Nanobody edits against a FeoA-like domain

The target is a bacterial ferrous iron transporter FeoA-like domain-containing protein.

Target sequence: MSNKVLSSLNVGQLAVISQINASNQKKIKLLGLGINTGASISILRNRSGDMVIAMGNARISLGKTLATLIEVKEL

Starting nanobody, numbered sequentially along the chain: EVQLVESGGGVVQPGGSLRLSCAASGFTFSGNVLYWYRQAAGIERELIASITFLGEKYYVDSVKGRFTISRDNSENTMYLQMNSLRAEDTGLYYCTAVRWTRLATGHPGLKKYWGQGTLVTVSS

Predicted starting complex, target first:
Amino acid sequence: MSNKVLSSLNVGQLAVISQINASNQKKIKLLGLGINTGASISILRNRSGDMVIAMGNARISLGKTLATLIEVKEL
Amino acid sequence: EVQLVESGGGVVQPGGSLRLSCAASGFTFSGNVLYWYRQAAGIERELIASITFLGEKYYVDSVKGRFTISRDNSENTMYLQMNSLRAEDTGLYYCTAVRWTRLATGHPGLKKYWGQGTLVTVSS
């Protein structure tokens, strides 16, 4: 299983966040949303990279700018 | 304990239709993403369709336009309507559900649950 960019995942796909290729400022923003390496996610919506993901009971909206900076490993 | 039971498989001619069902116990489908996988002989299981609790659906290209996933949360049941069946659709069809867990690291984790599968054979 190779890593993929989060924004390329299809609805319903399951993944683990493997790497965040972002500035420290953007990493802090993502941490505030609960997004960090090792967390499992599922894809609830993807509109050309603008996404809604699930992390447990949390539903997180990510714009394509942030979603393209996140690598995941498919589960 | 979570149990997923698939039904509706059988032998059908090419061009025929089947409707698969998946009933769950110990697991509530409402609020969860649900999946159909299939496994042909000698091949890994492949995701063929999924449906979210927001109504978003996904289909693998080989089944688009022929298969329809649906759910009935009041019956705790998921369906797969399979039309225009082809020989390459032959395989064991699995219902899959996922529960959130907590990893030792404290991060959200996932546990997959599988049914035993229902066999679909498309032959002339």

Nothing here is measured: all structures and outcomes are computed predictions.

1. Q: If the starting nanobody, our first template, acquires Tyr35Asn + Ser50Phe, which way would binding move? A: Downward, the prediction says. In the template, Tyr35 in CDR1 and Ser50 in CDR2 hydrogen-bond to the backbone of target Gly12 and Val11, respectively. The edited design has no reliable pose; perhaps asparagine is too short, or phenylalanine too bulky.

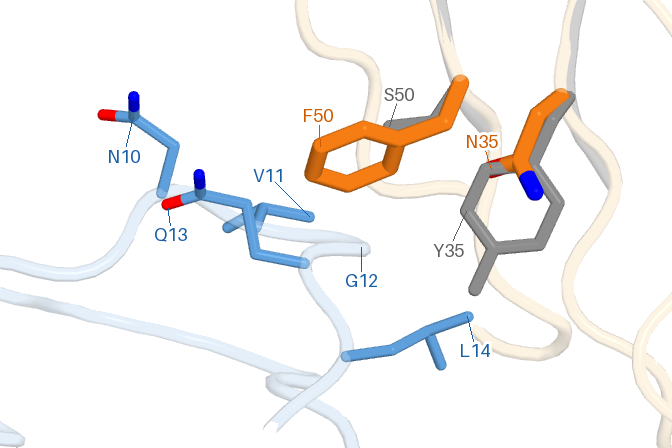
Ser50Phe and Tyr35Asn overlaid on the template's pose near target Val11, Gly12 and Leu14, with old side chains gray, new ones orange and target residues blue. These views use one predicted model apiece and draw its polar contacts as dashes; the text goes by what most predictions agree on, which may be fewer bonds.

2. Q: Does Tyr58Leu + Pro108Arg sacrifice binding strength? A: Yes, predicted strength drops. The template's Tyr58 rests against target Asn10 and Val11, while Pro108 in CDR3 meets target Ala39 and Met55 and hydrogen-bonds through its backbone to Ser40. Without a dependable new pose, neither edit can be singled out.

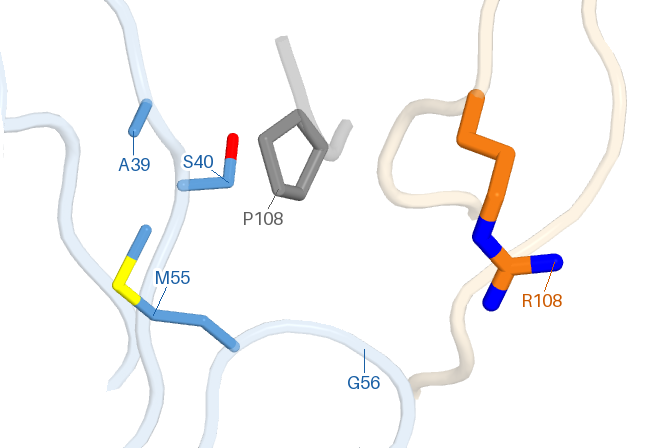
Pro108Arg overlaid on the template's pose near target Ala39, Ser40 and Met55.

3. Q: After Tyr35Ser + Thr52Leu + Pro108Asn, does the nanobody bind more or less avidly? A: Less avidly, the model suggests. Contacts in every CDR are edited at once, including Thr52 against target Leu44, and the resulting placement is too uncertain to interpret.

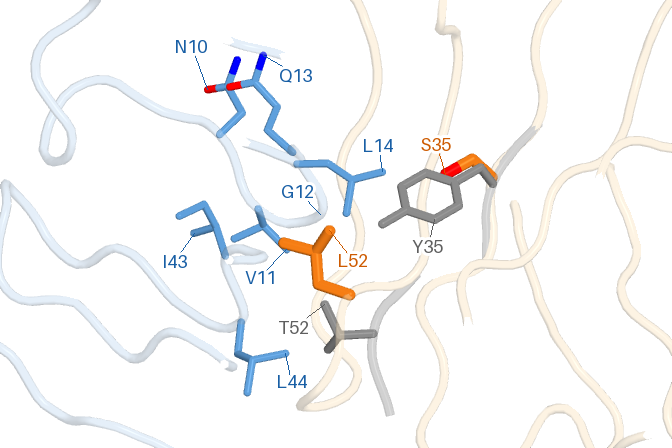
Thr52Leu and Tyr35Ser overlaid on the template's pose near target Gly12, Leu14 and Leu44.

4. Q: If the template acquires Tyr35Val + Pro108Asn + Gly109Thr, where would binding go? A: Probably nowhere; the prediction stays about flat. Val35 still touches target Gly12, Asn108 shifts to target Gly56, and both positions lose their hydrogen bonds. Residue 109 remains peripheral. A new hydrogen bond from Tyr58 to target Asn10 may partly compensate. The template is unchanged.

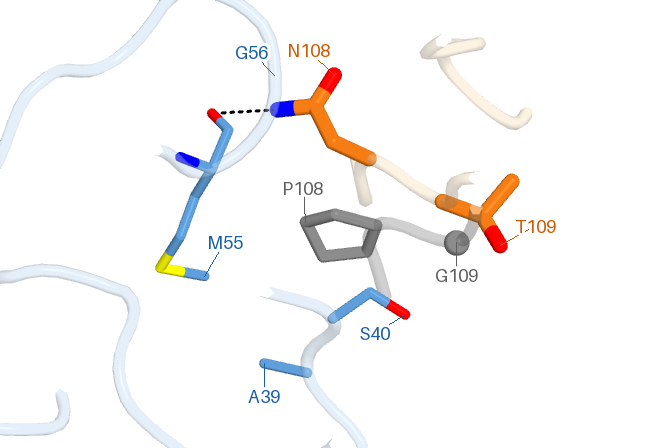
Pro108Asn and Gly109Thr beside target Ser40, Met55 and Gly56.

5. Q: Does Tyr58Asp + His107Asn + Leu110Met cost binding strength? A: Yes, a loss is predicted, with no trustworthy pose. The edits replace the ring lying on target Val11, the histidine bonded to target Thr37's backbone, and the leucine against target Leu14. Any of these could matter.

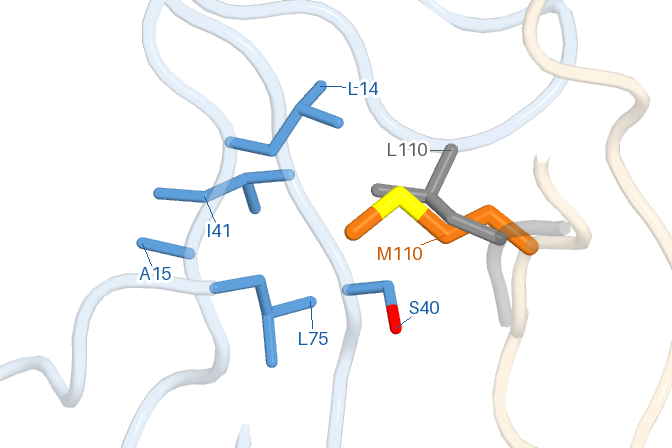
Leu110Met beside target Leu14, Ser40 and Leu75.

6. Q: After Thr52Trp + Tyr58Leu, is binding more or less avid? A: Less avid in the model, which cannot place the nanobody reliably. Tryptophan may crowd target Leu44, where the small threonine fits, and leucine may cover target Asn10 and Val11 less well than a flat ring.

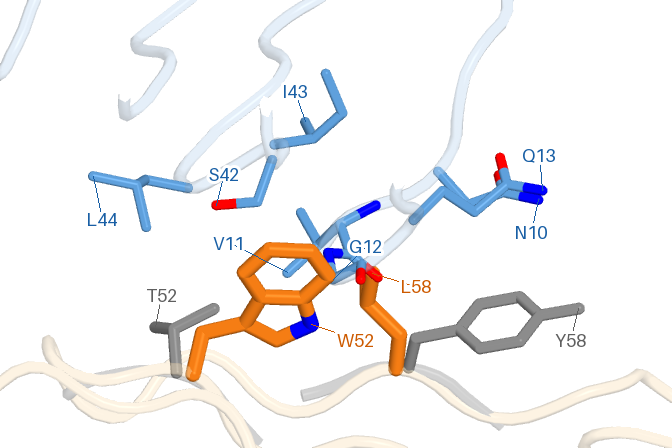
Thr52Trp and Tyr58Leu overlaid on the template's pose near target Asn10, Val11 and Leu44.

7. Q: Suppose the template acquires Tyr35Gln + His107Asn: which way would binding move? A: Downward, by prediction. Both original rings hydrogen-bond to the target backbone, at Gly12 and Thr37, and also provide packing. Amides can form such bonds but may lack the geometry here; no clear pose emerges to confirm this.

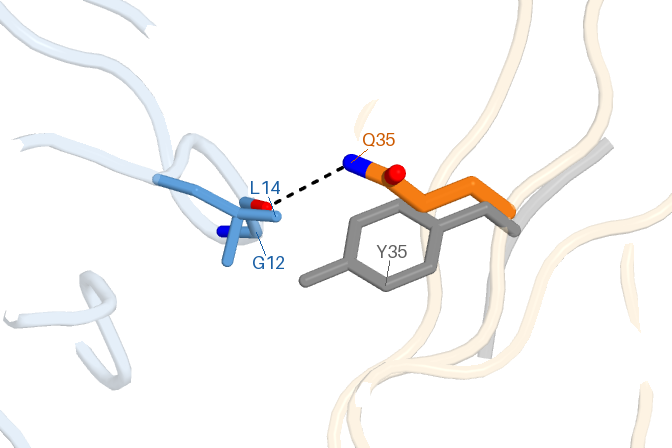
Tyr35Gln beside target Gly12 and Leu14.

8. Q: Does Ser50Phe + Phe53Val + Gly109Leu sacrifice strength? A: Yes, computed binding weakens and the pose becomes uncertain. Position 50 again loses the hydroxyl that bonds to target Val11, position 53 loses its ring against target Leu44 and Arg59, and position 109 gains bulk near target Ser40. Their effects cannot be separated.

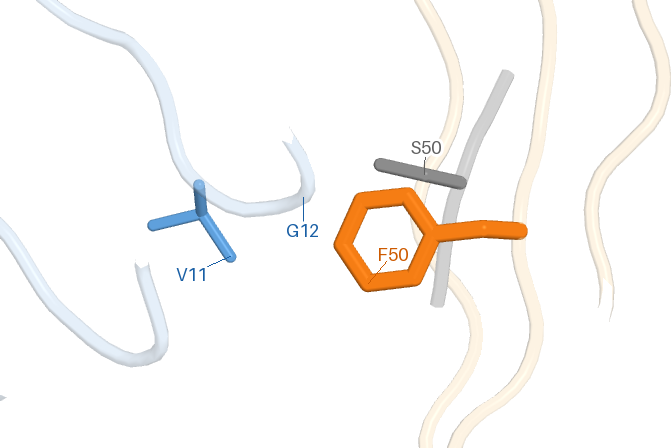
Ser50Phe beside target Val11 and Gly12.

9. Q: After Phe53Asp + Leu110Phe, does the nanobody bind more or less avidly? A: More avidly, the model suggests. Asp53 trades packing against target Leu44 and Arg59 for a salt bridge with that arginine. Phe110 keeps leucine's contacts with target Leu14 and Ser40 and also reaches Leu75, while Thr52 gains a hydrogen bond to target Leu44's backbone. Charge pairing and broader hydrophobic cover may both contribute. This design becomes the template.

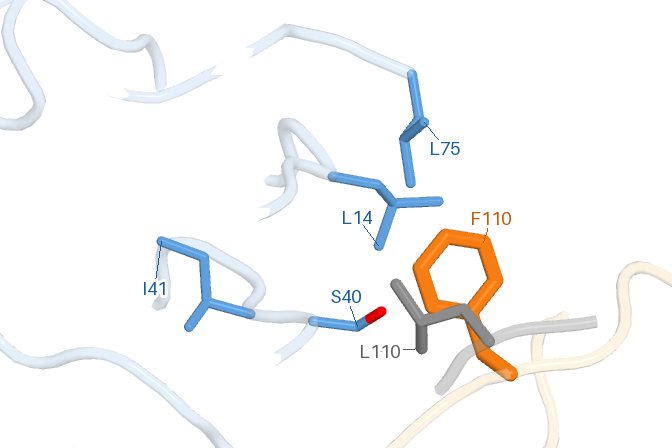
Leu110Phe beside target Leu14, Ser40 and Leu75.

10. Q: If the template acquires Val33Ile + Leu54Ile + Pro108Trp, which direction would binding take? A: Sharply upward, the prediction says. Ile33 settles against target Gly12 and Leu44, which the shorter valine only grazes. Ile54 keeps target Leu44 and Arg45 but leaves Val52. Trp108 moves from target Ala39 and Met55 to Gly56, retaining a backbone hydrogen bond to Ser40. The larger side chains at 33 and 108 may fill the interface better, even though His107 loses its bond to target Thr37. All these edits are carried forward.

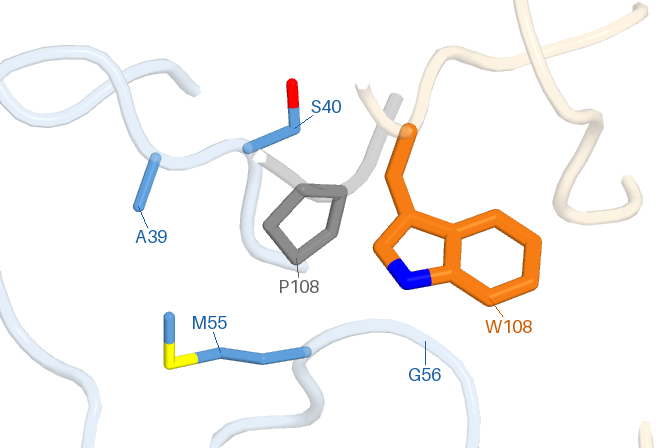
Pro108Trp beside target Ala39, Ser40, Met55 and Gly56.

11. Q: Does Lys57Thr + Trp100Gln sacrifice binding strength? A: No, predicted strength is roughly preserved. Gln100 keeps tryptophan's contact and hydrogen bond with target Gly56 but gives up Ser40, Ile41, Ala54 and Met55. The retained bond may cushion that loss. Residue 57 hardly reaches the target either way. Neither edit is adopted.

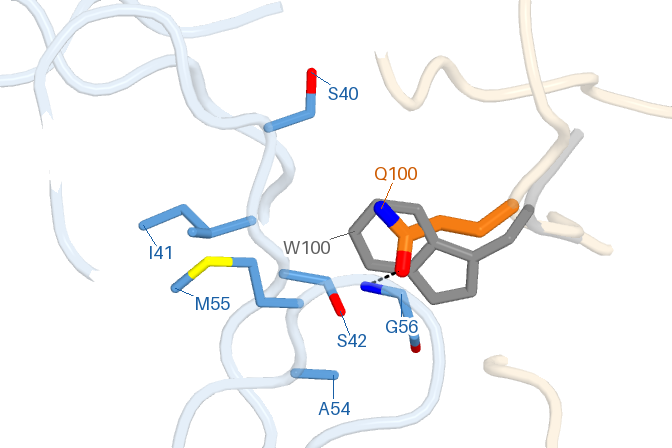
Trp100Gln beside target Ile41, Ala54, Met55 and Gly56.

12. Q: After Tyr35Trp + Tyr58Ser, is the target held more or less avidly? A: Far less avidly, as modelled. Trp35 keeps the bond to target Gly12 and adds Leu14, but Ser58 loses target Asn10. Ile33 and Ile54 also slip off target Gly12 and Leu44, respectively. Disturbed packing may outweigh the hydrogen bonds that CDR3 regains.

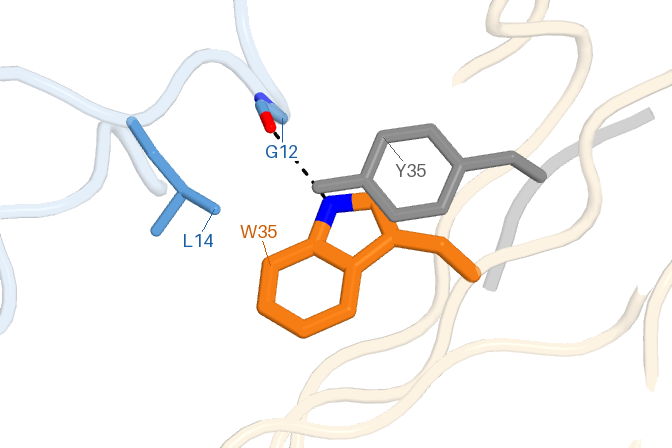
Tyr35Trp beside target Gly12 and Leu14.

13. Q: If the template takes Asp53Phe + Phe110Leu, which way would binding move? A: Steeply downward, by prediction. Restoring the starting residues removes the salt bridge to target Arg59 and position 110's contacts with target Ile41, Ser42 and Leu75. Trp108 also loses its bond to target Ser40. This supports the pair from design 9 without showing which member matters more.

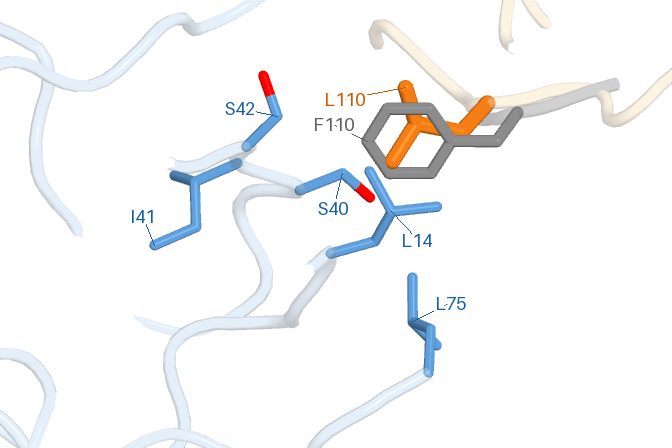
Phe110Leu beside target Leu14, Ile41, Ser42 and Leu75.

14. Q: Does Ile54Asn + Trp100Phe give up binding strength? A: Yes, a large loss is predicted, and no convincing pose remains. Asparagine puts a polar group where isoleucine lies against target Leu44 and Arg45, and phenylalanine lacks the ring NH that can bond to target Gly56. This design alone cannot apportion the loss.

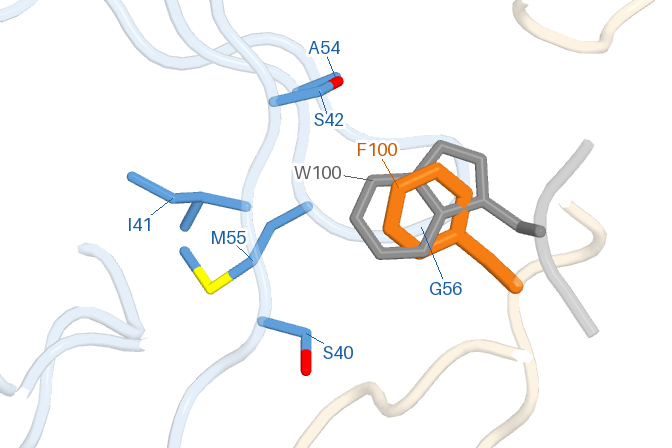
Trp100Phe beside target Ile41, Ala54, Met55 and Gly56.

15. Q: After Glu56Asp + Trp100Phe, does the nanobody bind more or less avidly? A: More avidly, the computation suggests. The shorter Asp56 forms its salt bridge with target Arg45 instead of Arg47, and Ile54 gains target Val52. Phe100 covers the same patch as tryptophan without the hydrogen bond. Since phenylalanine is tolerated here, Ile54Asn is the likelier cause of the preceding loss. This design becomes the template.

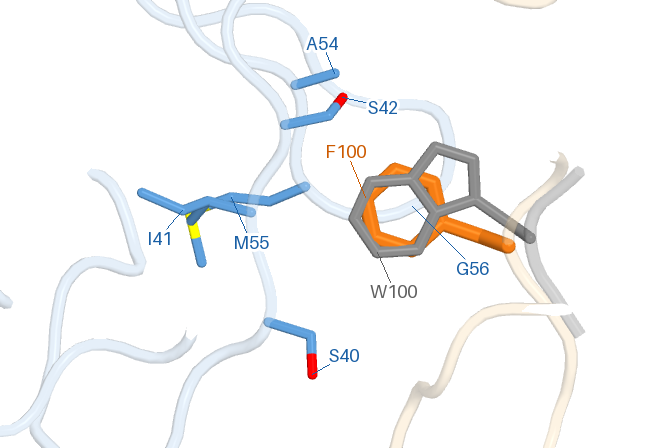
Trp100Phe beside target Ser40, Ile41, Ala54, Met55 and Gly56.

16. Q: Should the template acquire Lys57Thr + Val98Ala, where would binding go? A: Downward, the model expects. Ala98 scarcely reaches target Leu14, which valine rests against, and Phe100 loses target Ile41, Ala54 and Met55. Lys57Thr stays peripheral, as in the neutral design 11, so Val98Ala is the likelier cause, perhaps because valine helps seat CDR3.

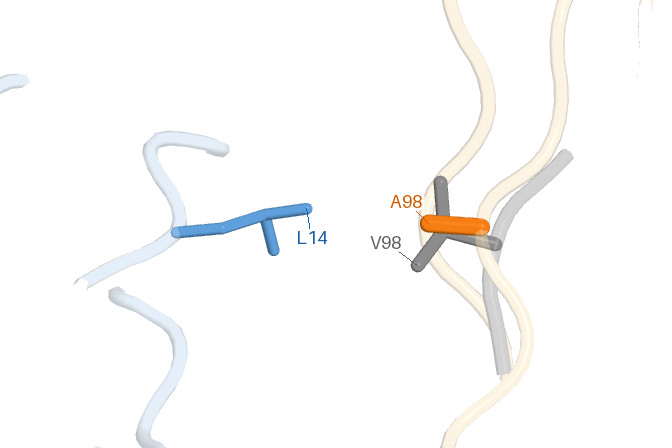
Val98Ala beside target Leu14.

17. Q: Does Tyr35Ile + Asp56Trp + Phe100His sacrifice binding strength? A: Yes, predicted strength falls steeply. The edits remove the hydroxyl suited to target Gly12's backbone and the charge paired with target Arg45, and bring a more polar ring to the patch around target Ile41. With no credible pose, these explanations remain tentative.

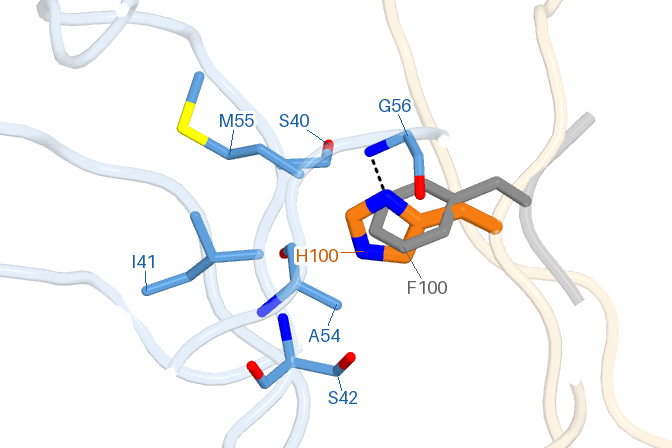
Phe100His beside target Ile41, Ala54 and Met55.

The best overall is design 15, predicted to bind far better than the start. It carries Val33Ile + Phe53Asp + Leu54Ile + Glu56Asp + Trp100Phe + Pro108Trp + Leu110Phe.

Final sequence: EVQLVESGGGVVQPGGSLRLSCAASGFTFSGNILYWYRQAAGIERELIASITDIGDKYYVDSVKGRFTISRDNSENTMYLQMNSLRAEDTGLYYCTAVRFTRLATGHWGFKKYWGQGTLVTVSS

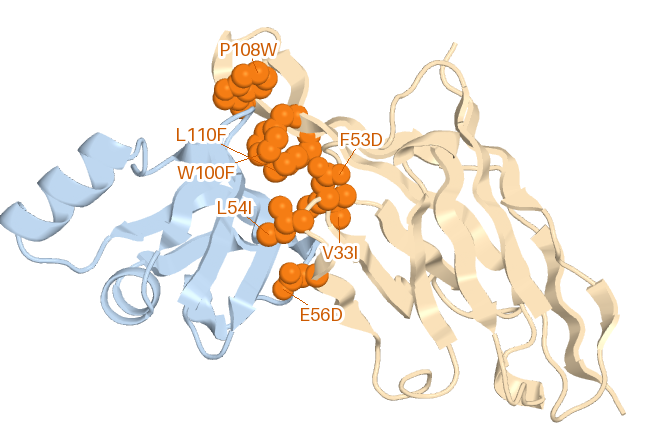
The final complex, with the target pale blue, the binder pale orange and side chains that differ from the start as orange spheres.

The predictions favor close hydrophobic cover of the target's strands: binder Ile33 and Ile54 on target Leu44, binder Val98 and Phe110 on target Leu14, binder Phe100 across target Ile41, Ala54 and Met55, and binder Trp108 at target Gly56. They also favor aspartates at binder positions 53 and 56, near target Arg59 and Arg45, although the final model shows only the Asp56 salt bridge, with Arg59 bonding to binder Gly31's backbone. Binder Tyr35, Ser50 and Thr52 supply hydrogen bonds to the target backbone, and binder Tyr58 covers target Asn10 and Val11.

The predictions discourage bulk at binder positions 50 and 52, losing the ring at 58, a polar residue at 54, and smaller side chains at 98 or 110. Because every design combines edits, each single-position preference remains an inference.